# Designing an antibody against a dinitrogenase iron-molybdenum cofactor biosynthesis domain-containing protein

Bacterial target sequence: MRIAIPIWEEKVSPVFDTAARLLIVEIENRKEASRYVTYLDEQDMPRKCSRIREMEVDFLICGAISRPFSSMLMASGINIIPWISGPTEDVLEAYLQGTLSHPNFLMPGCKKNRLRQKDEPLVFKKSYKQRRKRHGHG

Starting antibody Fv, numbered sequentially along each chain: VH: EVQLVQSGAEVKKPGSSVKVSCKASGYYSSYSLIHWVRQAPGQGLEWIGYINIRWGTAKYAQKFQGRVTLTSDKSTSTAYMELSSLRSEDTAVYYCARDSLDIGALDVWGQGTTVTVSS VL: DIQMTQSPSSLSASVGDRVTITCRASEHIYRDLSWYQQKPGKVPKLLIYNAKHLKEGVPSRFSGSGSGTDFTLTISSLQPEDVATYYCQHHRGYPSTFGQGTRLEIK

All structures and binding effects here are computed predictions, not experimental measurements.

## The light-chain CDR1 and heavy-chain CDR2 loops

Step 1. Does light-chain Asp32Glu favour predicted binding or disfavour it?

Result: It strongly disfavours it. Asp32, in CDR1, hydrogen-bonds to target Thr38 and forms a salt bridge with target Arg51. With glutamate, the antibody cannot be placed reliably. The charge is the same, so the extra length is probably at fault.

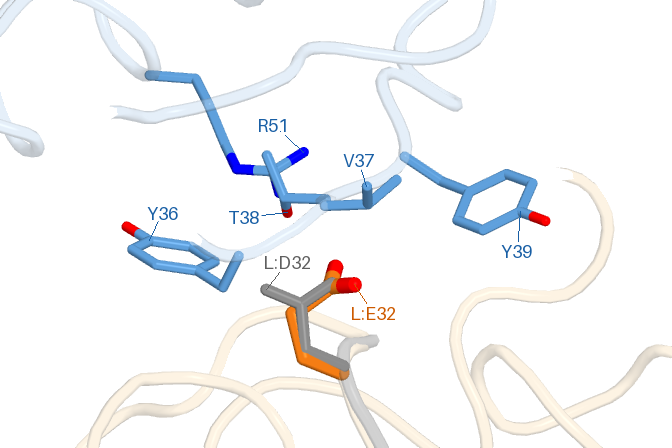
Light-chain Asp32Glu laid onto the earlier pose, with the old side chain gray, the new one orange, and target residues including Thr38, Tyr39 and Arg51 blue. These views use one predicted model apiece and draw its polar contacts as dashes; some don't hold up in repeat predictions, and the text doesn't count them.

Step 2. What is the predicted verdict on heavy-chain Trp55Phe + Asp99Glu?

Result: Beneficial, and both enter the running best. In CDR2, Phe55 gives up tryptophan's hydrogen bond to target Glu89 but rests against Leu92 as well as Glu93, plausibly suiting a nonpolar ring. In CDR3, Glu99 grazes target Val37, where aspartate had no lasting contact, and Ile103 loses its backbone hydrogen bond to target Tyr39. Neither replacement can be credited alone.

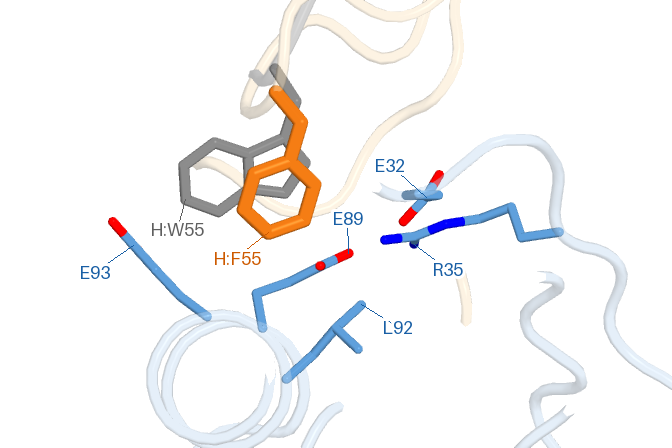
Heavy-chain Trp55Phe beside target Glu89, Leu92 and Glu93.

Step 3. Does heavy-chain Thr57Ser leave predicted binding unchanged?

Result: No, it goes up, and serine is kept. Threonine only brushes target Glu32, whereas serine hydrogen-bonds to it and lies against both Glu32 and Ala33. Dropping the methyl group may let the hydroxyl approach this strand.

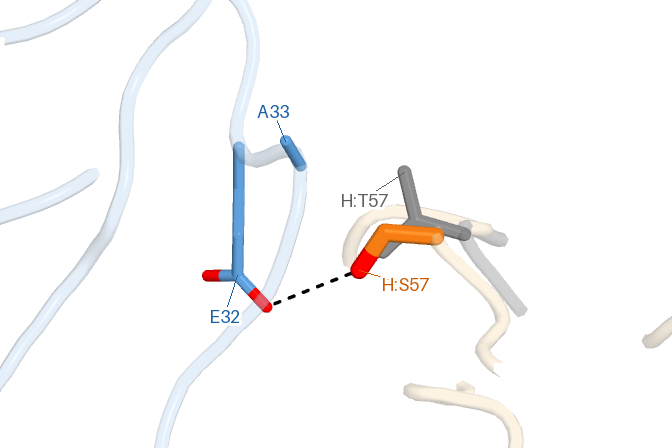
Heavy-chain Thr57Ser beside target Glu32 and Ala33.

Step 4. If you try light-chain Tyr30His, what do you anticipate?

Result: Essentially no predicted change, so tyrosine stays. Histidine still leans on target Arg51 but lacks the hydrogen bond to target Glu54, suggesting that this bond is dispensable.

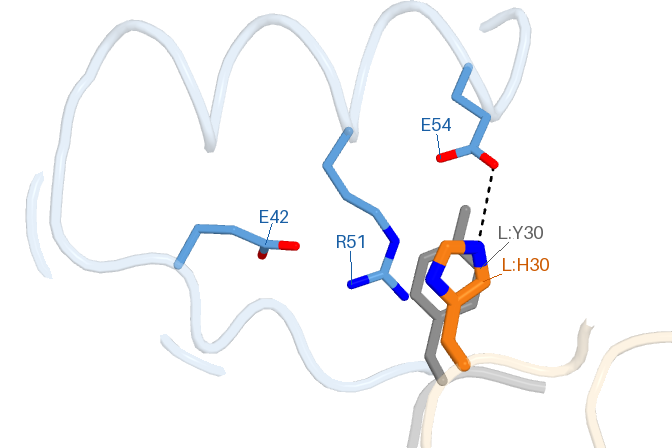
Light-chain Tyr30His near target Glu42, Arg51 and Glu54.

## The CDR1 loops and heavy-chain CDR3

Step 5. Does heavy-chain Ser32Asn favour modelled binding or disfavour it?

Result: Neither, it seems. Neither residue holds a steady target contact from this CDR1 position, and the running best keeps serine.

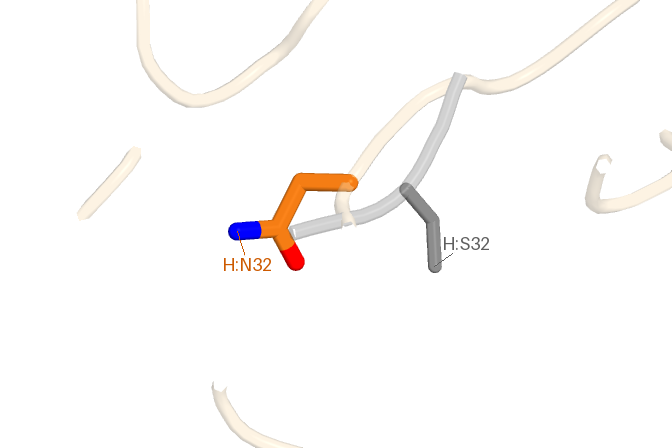
Heavy-chain Ser32Asn, with no target residue close enough to draw.

Step 6. What is the computed verdict on heavy-chain Gly104Arg?

Result: Severely detrimental. This CDR3 glycine just reaches target Arg21, and the variant has no dependable bound arrangement. A long cationic side chain may crowd the loop or repel Arg21.

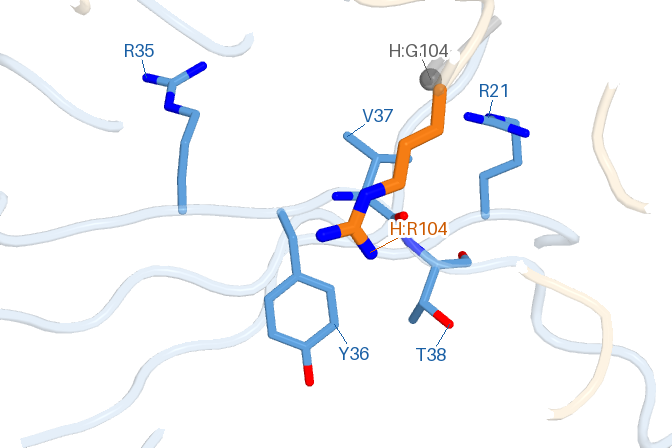
Heavy-chain Gly104Arg laid onto the earlier pose, near target Arg21, Arg35 and Val37.

Step 7. Does light-chain Tyr30Arg leave predicted binding unchanged?

Result: No, it falls sharply. Arginine gains salt bridges to target Asp41 and Glu42, but puts positive charge against target Arg51 and loses the Glu54 bond. Light-chain Arg31 and Asp32 also lose contacts with target Tyr39, and light-chain Arg92 its hydrogen bond to target Tyr36. The new bridges apparently cannot repay these costs.

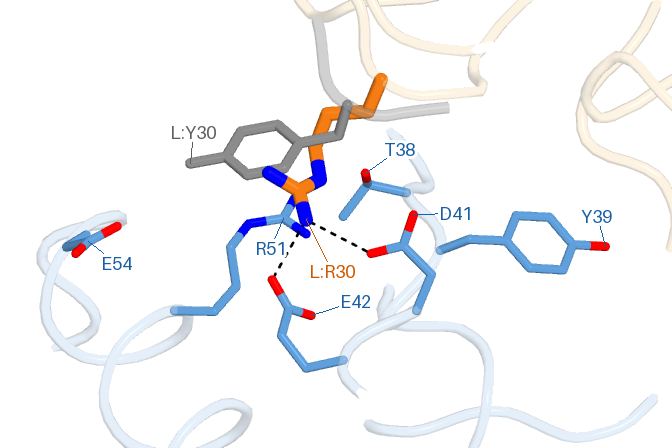
Light-chain Tyr30Arg among target Asp41, Glu42, Arg51 and Glu54.

Step 8. What would you expect from heavy-chain Leu33Asp?

Result: A steep predicted decline. Both side chains lie against target Arg35, but aspartate forms no salt bridge. Heavy-chain Tyr50 gains packing with that arginine, while heavy-chain Asn52 loses its hydrogen bond to target Glu32. Shielding a charge from water without pairing it may be the main penalty.

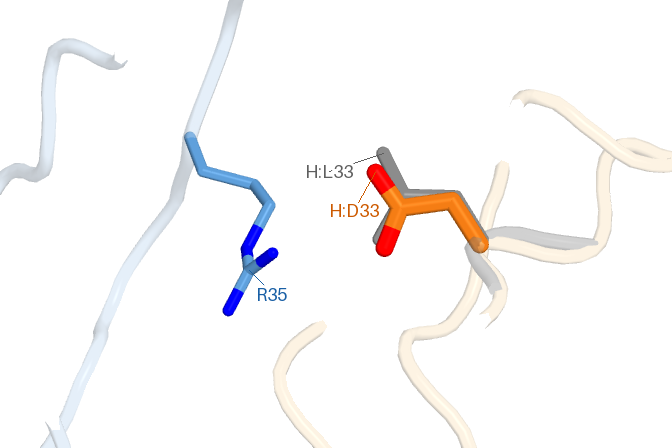
Heavy-chain Leu33Asp beside target Arg35.

Step 9. Is light-chain Asp32Tyr predicted to favour binding or disfavour it?

Result: To disfavour it heavily. In the running best, aspartate hydrogen-bonds to target Thr38 and the Tyr39 backbone. Tyrosine, like glutamate, yields no trustworthy placement, which suggests room for only a short side chain.

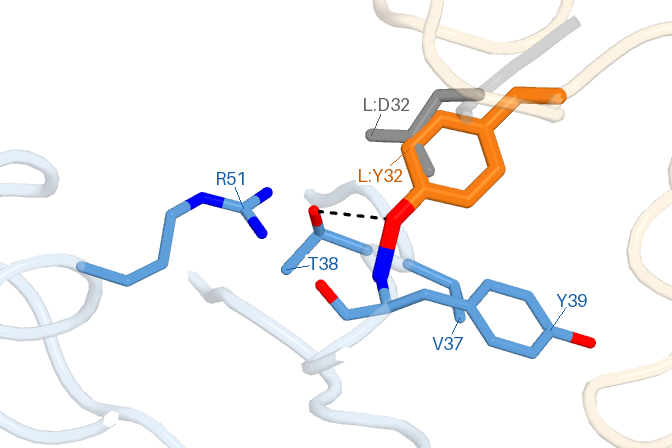
Light-chain Asp32Tyr near target Thr38, Tyr39 and Arg51.

Step 10. What is the modelled verdict on light-chain Tyr30Met?

Result: Highly detrimental. Like histidine, methionine keeps contact with target Arg51 and loses the Glu54 bond, so the contacts alone do not explain the difference. Taken together, the variants suggest that Arg51 prefers a flat aromatic neighbour to a flexible chain.

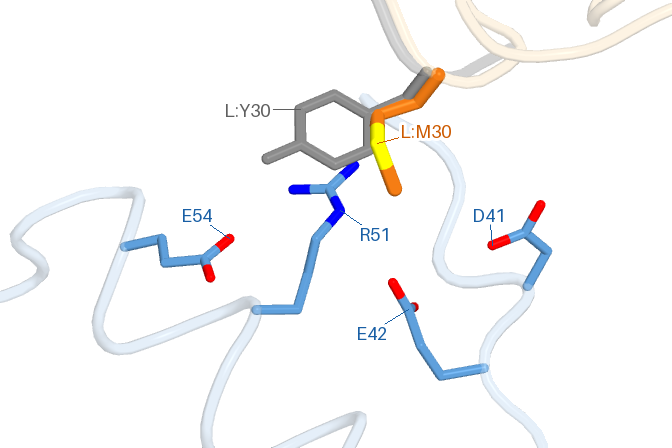
Light-chain Tyr30Met near target Arg51 and Glu54.

## The CDR2 and CDR3 loops of both chains

Step 11. Does heavy-chain Lys59Tyr + light-chain Gly93Ala leave computed binding unchanged?

Result: No, it goes down, and neither is kept. Tyrosine meets target Ser34 as lysine does, while alanine loses glycine's faint contact with target Tyr36. Heavy-chain Asp102 gains packing with target Glu10, and light-chain Tyr94 a hydrogen bond to the target Arg35 backbone. These contacts neither explain the decline nor single out a culprit.

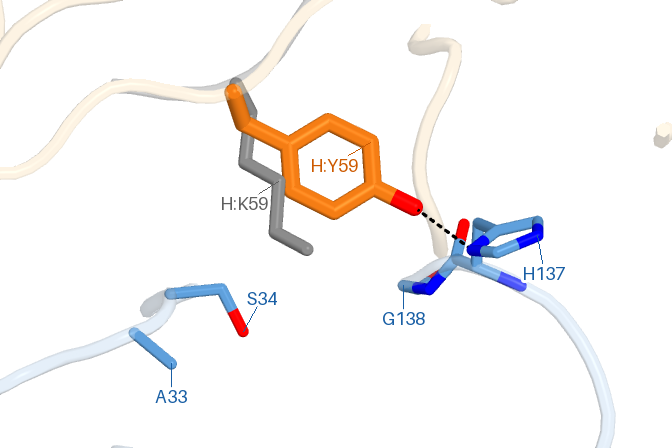
Heavy-chain Lys59Tyr near target Ala33 and Ser34.

Step 12. If you try heavy-chain Phe55Tyr, what do you anticipate?

Result: A predicted decline. Phenylalanine nestles among target Glu32, Leu92, Glu93 and Leu96. Tyrosine loses the Glu93 contact, and heavy-chain Ser57 trades its packing and side-chain bond with target Glu32 for a backbone bond. The added hydroxyl seems to fit this partly nonpolar site poorly.

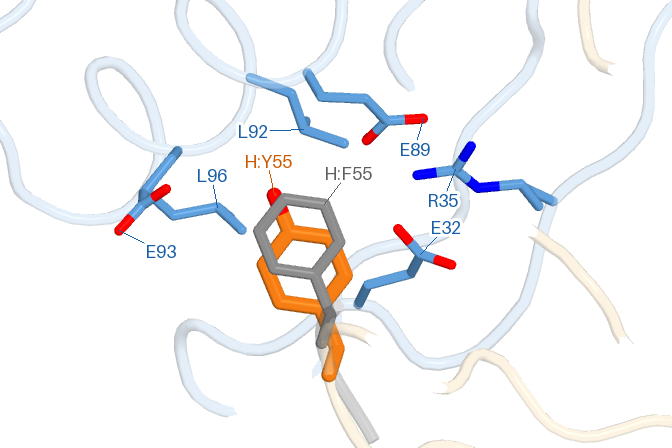
Heavy-chain Phe55Tyr among target Glu32, Leu92, Glu93 and Leu96.

Step 13. Does light-chain Asn50Ile favour predicted binding or disfavour it?

Result: Apparently neither, so asparagine stays. Isoleucine preserves this CDR2 position's contact with target Tyr39. The hydrogen bond to target Arg21 disappears, as does the packing of light-chain His53 against target Tyr39, seemingly at little net cost.

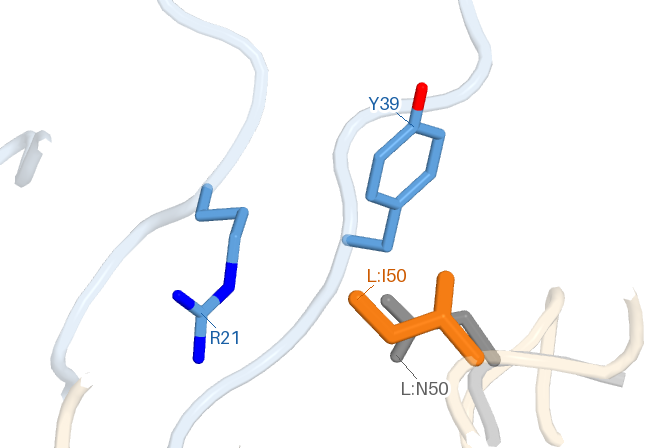
Light-chain Asn50Ile beside target Arg21 and Tyr39.

Step 14. What is the predicted verdict on heavy-chain Leu101Tyr?

Result: Detrimental. This CDR3 leucine sits among target Ile7, Leu23, Thr88 and Glu89. Tyrosine reaches Glu10 and hydrogen-bonds to Glu89, but abandons Leu23. Heavy-chain Ser57 and light-chain Arg31 and Asp32 also lose contacts, so the larger ring may shift the whole antibody.

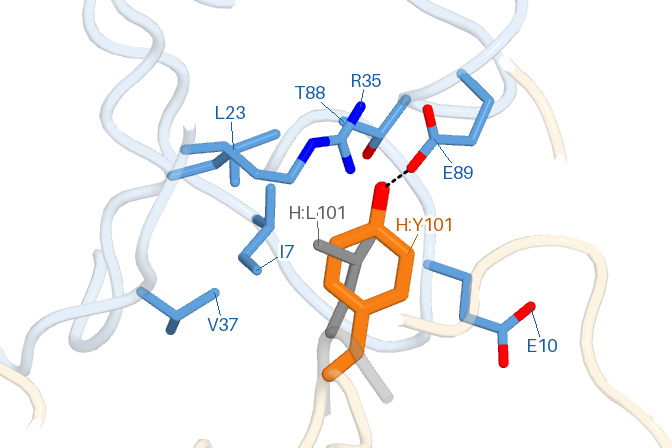
Heavy-chain Leu101Tyr among target Ile7, Glu10, Leu23, Thr88 and Glu89.

Step 15. Does light-chain Tyr94Pro leave modelled binding unchanged?

Result: No, it goes up, and proline joins the running best. Tyrosine has no stable target contact, whereas proline skims target Ser34, Arg35 and Tyr36. Heavy-chain Tyr31 meanwhile parts from target Glu89. Such light contacts explain little, though proline may stiffen light-chain CDR3 in a useful shape.

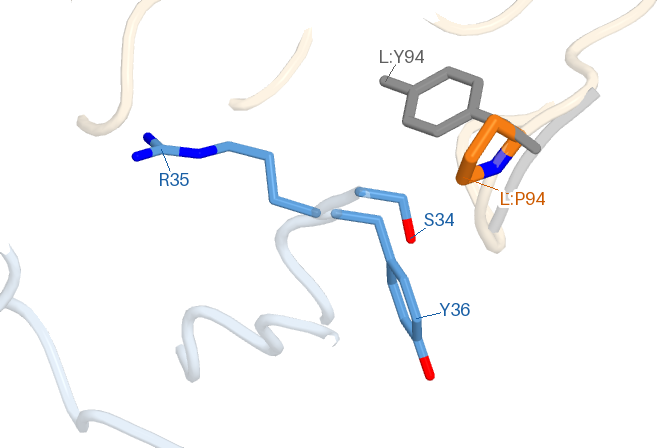
Light-chain Tyr94Pro beside target Ser34, Arg35 and Tyr36.

## What this target wants from a binder

The best design carries heavy-chain Trp55Phe + Thr57Ser + Asp99Glu and light-chain Tyr94Pro. It is predicted to bind far better than the start, with a confidently modelled interface.

Its sequence: VH: EVQLVQSGAEVKKPGSSVKVSCKASGYYSSYSLIHWVRQAPGQGLEWIGYINIRFGSAKYAQKFQGRVTLTSDKSTSTAYMELSSLRSEDTAVYYCARESLDIGALDVWGQGTTVTVSS VL: DIQMTQSPSSLSASVGDRVTITCRASEHIYRDLSWYQQKPGKVPKLLIYNAKHLKEGVPSRFSGSGSGTDFTLTISSLQPEDVATYYCQHHRGPPSTFGQGTRLEIK

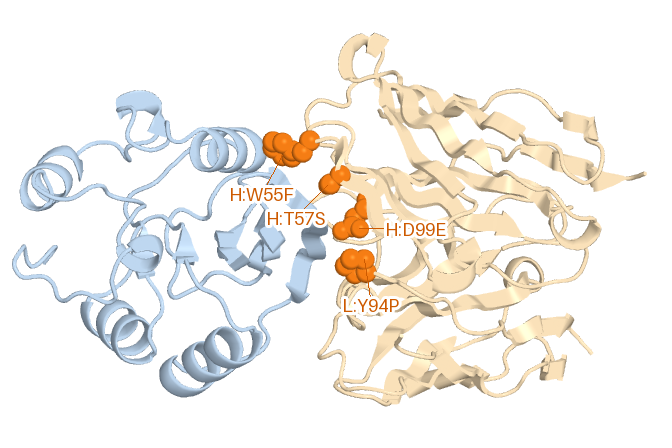
The final complex, with the target pale blue, the binder pale orange and side chains that differ from the start as orange spheres.

On the heavy chain, the predictions favour nonpolar side chains of fitting size: Phe55 against target Leu92 and Leu96, Leu101 against target Ile7 and Leu23, and Leu33 along target Arg35. They also favour a small hydroxyl side chain at 57, beside target Glu32. Heavy-chain Arg54 forms salt bridges with target Asp90 and Glu93, though no replacement tests it.

On the light chain, they favour an aromatic ring at 30 against target Arg51, a short aspartate at 32 for target Thr38 and Tyr39, and proline at 94.

They discourage enlarging light-chain Asp32, putting charge at heavy-chain 33 or 104, and placing tyrosine at heavy-chain 55 or 101. Judge any new hydrogen bond or salt bridge against the contacts it displaces.